Q: What is the target?

A: A FeoA family protein from Thermodesulfobacteriota. The binder is a nanobody.

Q: Here are the sequences, each numbered sequentially, with no antibody scheme.

Target: MKRMSLADLQRGKKYLITGYRETVSGYGDKLFKMGFVEGTPVQLAPVALKDPVVVEVRGSRIALRKNEAQLVYVKEVSDA

Starting nanobody: QVQLQESGGGLVQPGGSLRLSCAASGRPNNANYMSWFRQAPGKEREFVAVASLNRDNTFYADSVQGRFTVSRDDAKNTVYLQMNSLKPEDTAVYYCAIVREDKNDKVKMYWGQGTQVTVSS

The two are predicted to dock like this:
């Protein structure tokens, strides 16, 4: 089963964070401190770069390498 | 149908405090988290805080970090937002929301009707 991640975001769509890949090194704590908490909205920042992936979360822009972005799972928010 | 009812809004002076409540009614809420958003006139609705059920975690937008506290009472299906050191910039309609799974591997957000918070002299 392939879960959508921050590496898969499409411009102009809104997403919620739904989890992240568990790691042995406690990398989940780093992701938490960066603001990637379940239920947090996220979207692509309005920049042209493909790598790093630049996302907007909690009112801030955060740059992630593609391999980091792949660790953070999301789901698209349905149209209201 | 699940309904969300916000309460506790009002007029308060800068530096003051308010406590908002969001009660779910109707069918039981089986969402994994409940959250607060706000919308000032002429602005987009913005994230304020979330309380996660799975990790017993809370998270806040940078603009309210250290001033606002989210808590919840699972027995009452209620989420609270304690707002301290209020500023005029916090003036907005505050909404609570729940998130449920939707088709096509998406999620859908359900909103309350909102409660007005006004911070002014």
């Amino acid at each position: 089963m392939k879960r959508m991640s921050l590496a898969d975001l499409q411009r102009g769509k809104k997403y919620l964070i739904t989890g992240y890949r568990e790691t042995v090194s406690g990398y989940g704590d780093k992701l938490f401190k960066m603001g990637f908490v379940e239920g947090t909205p996220v979207q692509l920042a309005p920049v042209a770069l493909k790598d790093p992936v630049v996302v907007e979360v909690r009112g801030s822009r955060i740059a992630l390498r593609k391999n980091e972005a792949q660790l953070v799972y999301v789901k698209e928010v349905s149209d209201a | 149908q699940v309904q969300l009812q916000e309460s506790g809004g009002g007029l308060v002076q800068p530096g003051g405090s308010l406590r908002l409540s969001c009660a779910a009614s109707g069918r039981p809420n089986n969402a994994n988290y409940m959250s607060w958003f706000r919308q000032a006139p002429g602005k987009e609705r913005e994230f304020v805080a979330v309380a996660s059920l799975n990790r017993d975690n809370t998270f806040y937008a940078d603009s309210v970090q250290g001033r606002f506290t989210v808590s919840r009472d699972d027995a009452k299906n209620t989420v609270y937002l304690q707002m301290n050191s209020l500023k005029p910039e916090d003036t907005a309609v505050y909404y609570c929301a729940i998130v449920r799974e939707d088709k096509n591997d998406k999620v859908k957000m359900y909103w309350g009707q909102g409660t007005q918070v006004t911070v002014s002299s």

Where is the site?

A: The nanobody's CDR3 runs along the target strand from Lys75 to Ser78, beside target Leu16. Its other loops and framework cover target Gly35 to Pro41, and Arg58. Every structure and outcome here is a model's prediction, not a laboratory measurement.

Q: If the starting nanobody acquires tyrosine 33 to phenylalanine, which way would binding move?

A: Probably nowhere; it is predicted to stay flat. Either ring in this CDR1 position rests against target Glu38 and Gly39, so the hydroxyl seems dispensable here. Tyr33 stays.

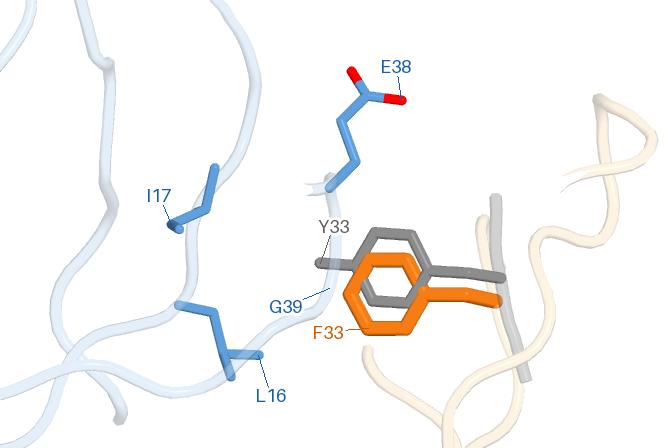
Tyrosine 33 to phenylalanine near target Glu38 and Gly39, with the old side chain gray, the new one orange and target residues blue. Here and below, any dashes link polar atoms that lie close in one sampled model; a bond that most other predictions lack is treated as absent in the text.

Q: Which direction does binding move with aspartate 56 to tryptophan and methionine 109 to arginine?

A: Upward, by prediction, making this the current lead. In CDR3, Met109 lay against target Leu16 and Val77. Arg109 keeps the Val77 contact, forms a salt bridge with target Asp79 and pairs its backbone with target Ser78 and Ala80, despite the like charge of target Lys14 nearby. Neither residue at CDR2 position 56 makes steady contact. The extended strand pairing plausibly helps, but neither replacement is tested alone.

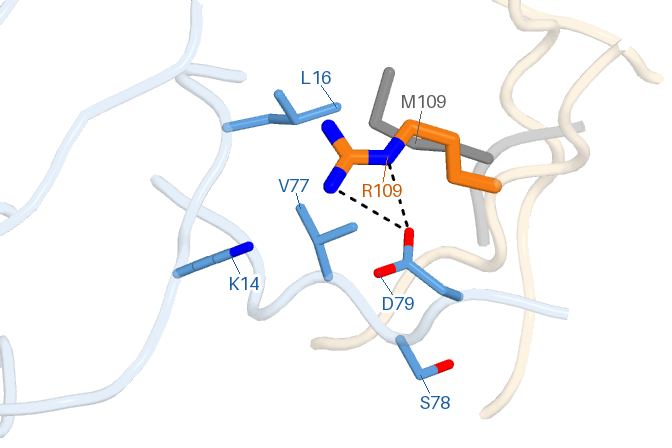
Methionine 109 to arginine, with target Lys14, Val77, Ser78 and Asp79.

Q: Give me a call on valine 50 to alanine: keep, cut or indifferent?

A: Cut; predicted binding worsens. Val50 in CDR2 sits against target Gly39, which alanine hardly reaches. Glycine has no side chain, so the binder probably has to supply the bulk.

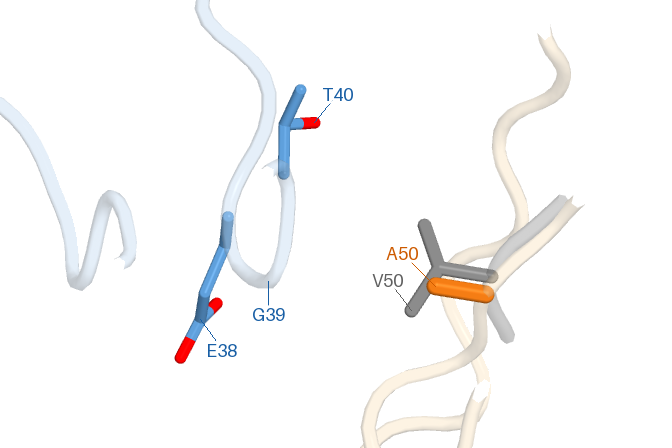
Valine 50 to alanine beside target Gly39.

Q: Suppose the current lead acquires aspartate 105 to glycine and valine 107 to leucine. Where would binding go?

A: Most likely nowhere; the prediction is level, so neither is kept. In CDR3, Leu107 adds target Leu16 to valine's contacts with target Lys75 and Val77. Gly105 loses aspartate's backbone hydrogen bond to target Glu76. A gain and a loss may cancel.

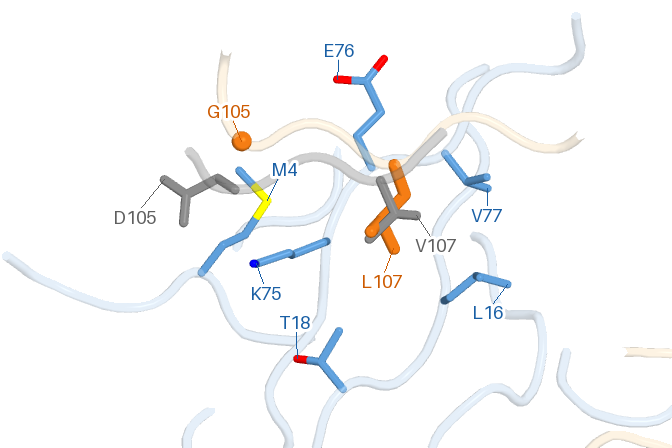
Valine 107 to leucine and aspartate 105 to glycine, near target Leu16, Lys75, Glu76 and Val77.

Q: Which way does binding move with valine 50 to isoleucine and arginine 55 to proline?

A: Downward, the model predicts. Isoleucine meets target Gly39 as valine does, and position 55 has no lasting contact either way, so the contacts offer no explanation. Proline might strain CDR2, but either replacement could be responsible.

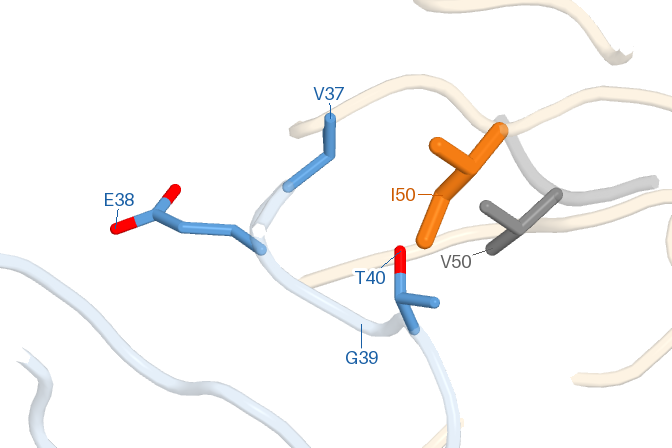
Valine 50 to isoleucine beside target Gly39 and Thr40.

Q: Keep, cut or indifferent on valine 107 to isoleucine?

A: Cut; predicted binding worsens sharply. Isoleucine reaches target Leu16 and retains the backbone pairing with target Glu76 and Ser78. Another hydrogen bond to Ser78 disappears, as does binder Phe59's contact with target Thr40. The leucine design loses those too, so they don't explain a drop this large.

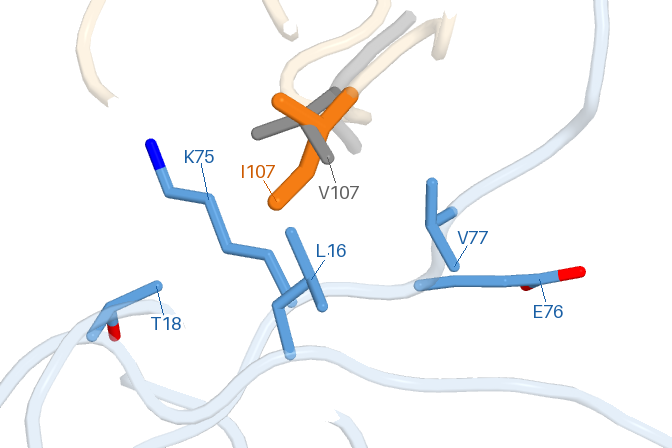
Valine 107 to isoleucine among target Leu16, Lys75 and Val77.

Q: If the current lead acquires phenylalanine 59 to serine, where would binding head?

A: Upward, most likely, and this design becomes the current lead. The CDR2 ring covered target Gly35, Val37, Thr40 and Arg58. Serine keeps the Val37 contact and hydrogen-bonds to Thr40. Binder Ser52 gains a hydrogen bond to target Glu38, and binder Asp62 a backbone bond to target Arg58. A small polar residue may let this region settle closer.

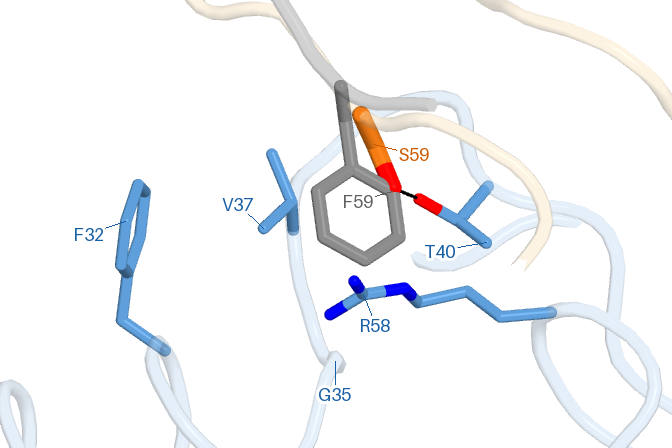
Phenylalanine 59 to serine, with target Gly35, Val37, Thr40 and Arg58.

Q: Which direction does binding take with valine 50 to leucine?

A: Neither; it is predicted to hold steady, and valine stays. Leucine also covers target Gly39, while binder Tyr33 replaces Ser52 as a hydrogen-bond partner of target Glu38, apparently an even trade.

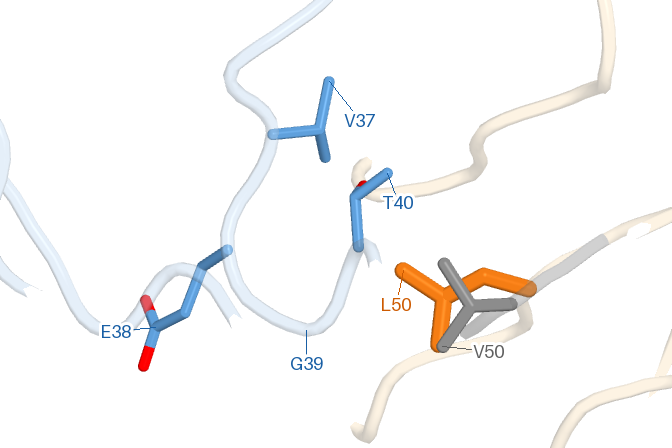
Valine 50 to leucine near target Glu38 and Gly39.

Q: What is your call on valine 107 to leucine alone?

A: Keep; predicted binding improves, and this is now the current lead. Both residues touch target Leu16, Lys75 and Val77, with the same backbone pairing, but binder Asp105 regains a salt bridge with target Lys75. Leucine branches farther from the backbone than valine or isoleucine, which may suit this patch. The earlier leucine design lacked both Asp105 and Ser59.

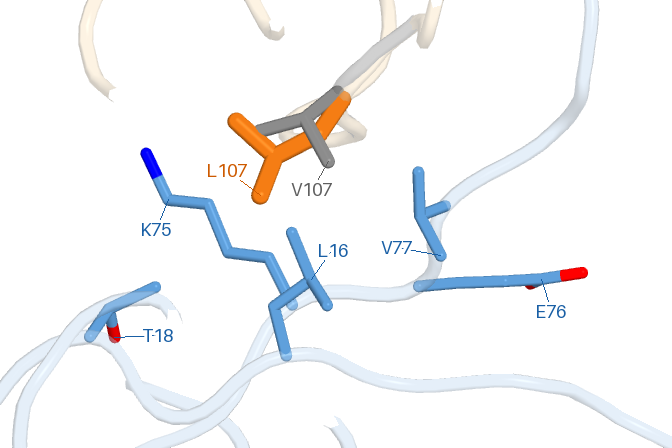
Valine 107 to leucine among target Leu16, Lys75 and Val77.

Q: Imagine the current lead with valine 50 to leucine and lysine 108 to aspartate. Which way would binding go?

A: Downward, most likely. Leu50 still covers target Gly39. In CDR3, Lys108 lay against target Ala80, whereas aspartate only grazes target Val77 and Ser78. Leu50 was neutral earlier, so suspicion falls on placing a short acid along a target strand that already carries Glu76 and Asp79.

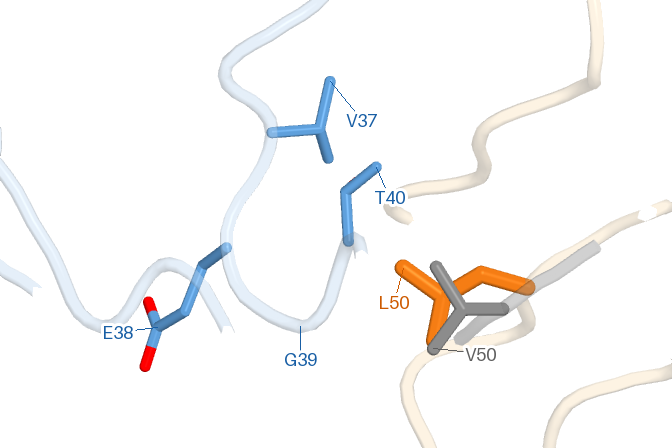
Valine 50 to leucine beside target Glu38 and Gly39.

Q: Where does binding move with tyrosine 33 to glycine and leucine 107 to lysine?

A: Far downward in the prediction, and the nanobody docks differently. Gly33 all but loses the ring's contacts with target Leu16, Glu38 and Gly39. Lys107 leaves the strand for target Phe32 and Gly35, near the like charge of target Arg58. Either loss could unseat the binder.

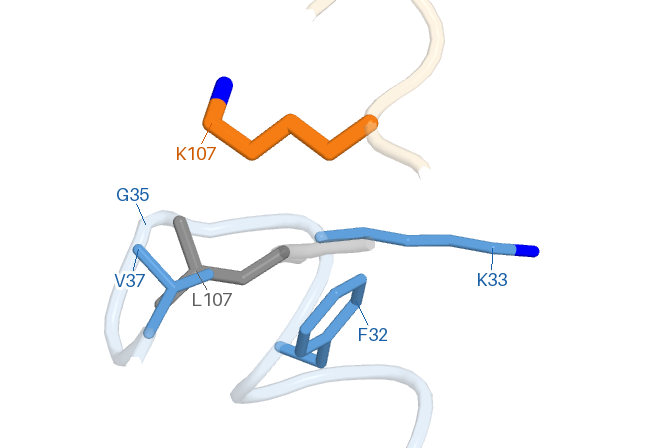
Leucine 107 to lysine near target Phe32 and Gly35, with the old binder laid onto the new pose.

Q: Keep, cut or indifferent on valine 99 to serine with leucine 107 to lysine?

A: Cut; predicted binding falls steeply, and the model cannot place the nanobody reliably. Val99 and Leu107 both shielded target Leu16 from CDR3, a job that polar side chains probably do poorly.

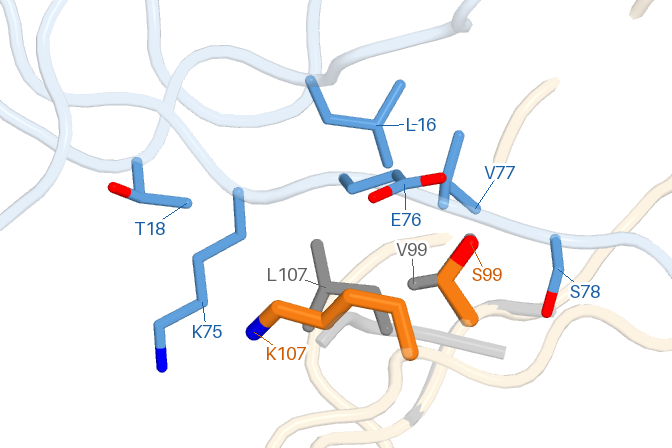
Leucine 107 to lysine and valine 99 to serine near target Leu16 and Val77, with the variant laid onto the earlier pose.

Q: Were the current lead to acquire valine 50 to serine and leucine 107 to arginine, where would binding go?

A: Far downward, most likely, with no trustworthy placement. The nonpolar groups facing target Gly39 and Leu16 are both gone. Every design with a positive charge at 107 fares badly, perhaps partly through repulsion from target Lys75, though each carries a second replacement.

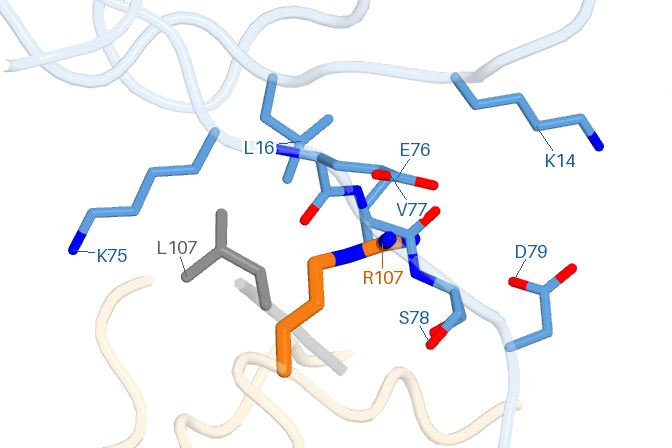
Leucine 107 to arginine near target Leu16, Lys75 and Val77, with the variant laid onto the earlier pose.

Q: Which direction does binding move with serine 59 to tyrosine and tyrosine 110 to glutamine?

A: Downward, as modelled. Tyr59 touches target Phe32 and hydrogen-bonds to target Arg58, but gives up serine's bond to target Thr40. Binder framework residues Phe37 and Phe47 lose contacts, while Gln110 in CDR3 still meets target Ala80. The bulkier residue at 59 may displace the framework, though its effect isn't isolated.

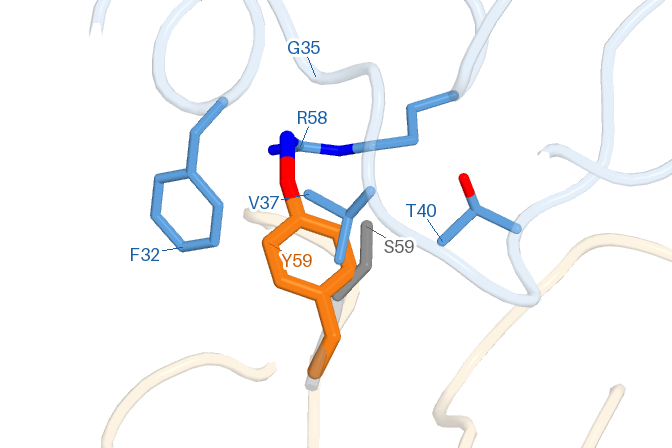
Serine 59 to tyrosine, with target Phe32, Thr40 and Arg58.

Q: Your call on serine 59 to phenylalanine?

A: Indifferent; predicted binding is flat, and serine stays. The ring trades the hydrogen bond to target Thr40 for broader packing that includes target Phe32 and Arg58. Serine's earlier advantage seems to depend on context, since position 107 is now leucine.

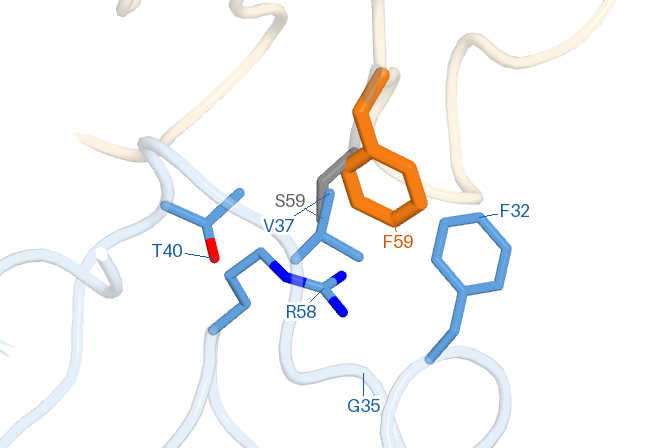
Serine 59 to phenylalanine, with target Phe32, Val37, Thr40 and Arg58.

Q: If the current lead takes tyrosine 33 to leucine and serine 59 to aspartate, how would binding shift?

A: Downward, most likely. Asp59 keeps the hydrogen bond to target Thr40 and adds a salt bridge with target Arg58. However, Leu33 retains only target Gly39, losing Leu16 and Glu38, and binder Ser52 also lets go of Glu38. Those losses may outweigh the new charge pair.

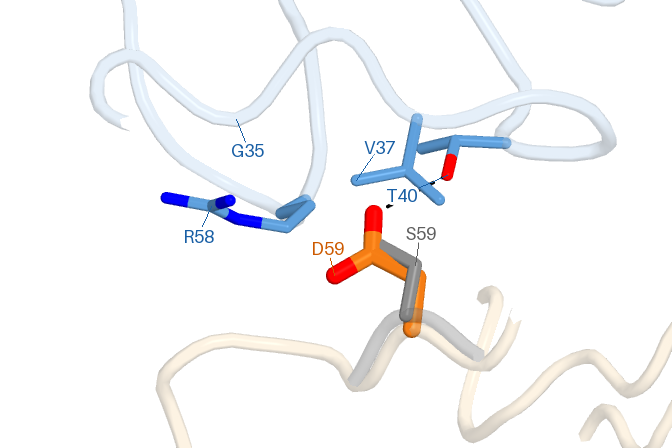
Serine 59 to aspartate near target Thr40 and Arg58.

Q: Which way does binding go with serine 59 to arginine and tyrosine 110 to alanine?

A: Steeply downward, by prediction. Arg59 abandons target Val37 and Thr40 and merely brushes target Phe32, while Ala110 loses tyrosine's contact with target Ala80. Repulsion from target Arg58 is plausible, but both replacements may contribute.

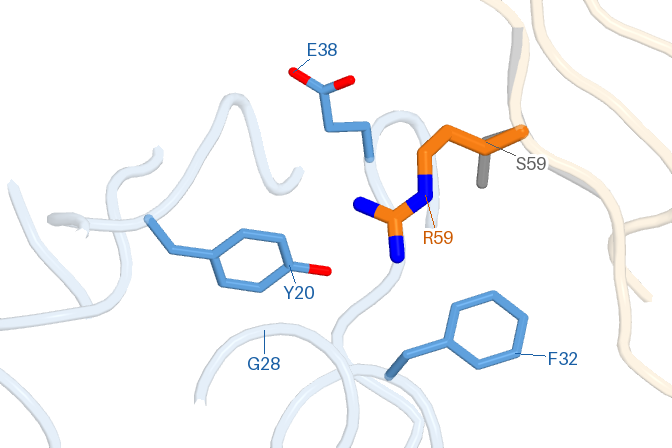
Serine 59 to arginine near target Phe32 and Glu38, with the old binder laid onto the new pose.

Q: Keep, cut or indifferent on valine 99 to methionine?

A: Cut; predicted binding worsens. Methionine reaches target Val77 as well as Leu16, but binder Phe37 loses target Pro41, and binder Phe47 loses target Thr40 and Arg58. The longer side chain may wedge the framework away.

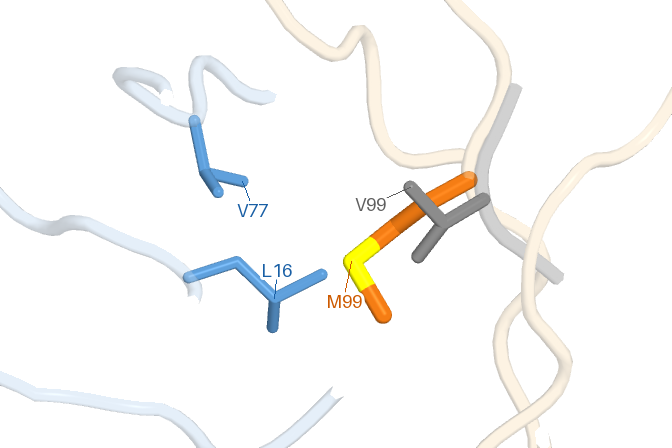
Valine 99 to methionine beside target Leu16 and Val77.

Q: Which design is best overall?

A: The one carrying Trp56, Ser59, Leu107 and Arg109. It is predicted to bind far better than the start, with a confidently modelled interface.

Final nanobody: QVQLQESGGGLVQPGGSLRLSCAASGRPNNANYMSWFRQAPGKEREFVAVASLNRWNTSYADSVQGRFTVSRDDAKNTVYLQMNSLKPEDTAVYYCAIVREDKNDKLKRYWGQGTQVTVSS

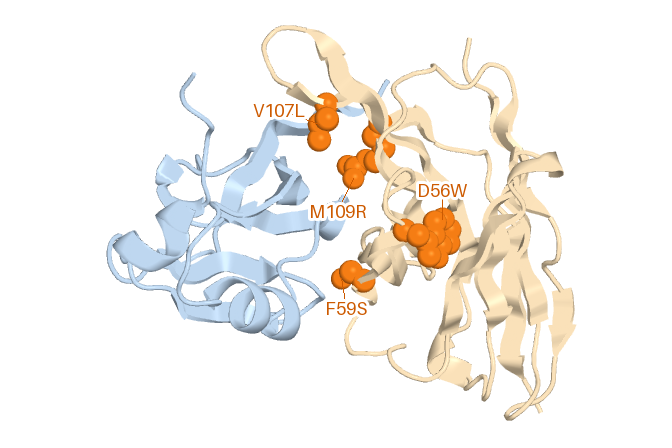
The final complex, with the target pale blue, the binder pale orange and side chains that differ from the start as orange spheres.

Q: What does this target want from a binder?

A: The predictions favor a CDR3 that pairs its backbone with target Glu76, Ser78 and Ala80, and covers target Leu16 with leucine at 107 and a compact valine at 99. Around that core, binder Glu101 and Asp105 pair with target Lys75, binder Lys106 with target Glu76, and binder Arg109 with target Asp79.

Across target Val37 to Pro41, they favor an aromatic ring at binder position 33, valine or leucine at 50, and serine at 59, although phenylalanine matches it alongside Leu107. Framework Phe37 and Phe47 cover target Pro41, while binder Asp62 pairs with target Arg58.

They disfavor isoleucine at 107, alanine at 50 and methionine at 99. Less certainly, because these come in paired replacements, they argue against a positive charge at 59 or 107, an acid at 108 and losing the ring at 33.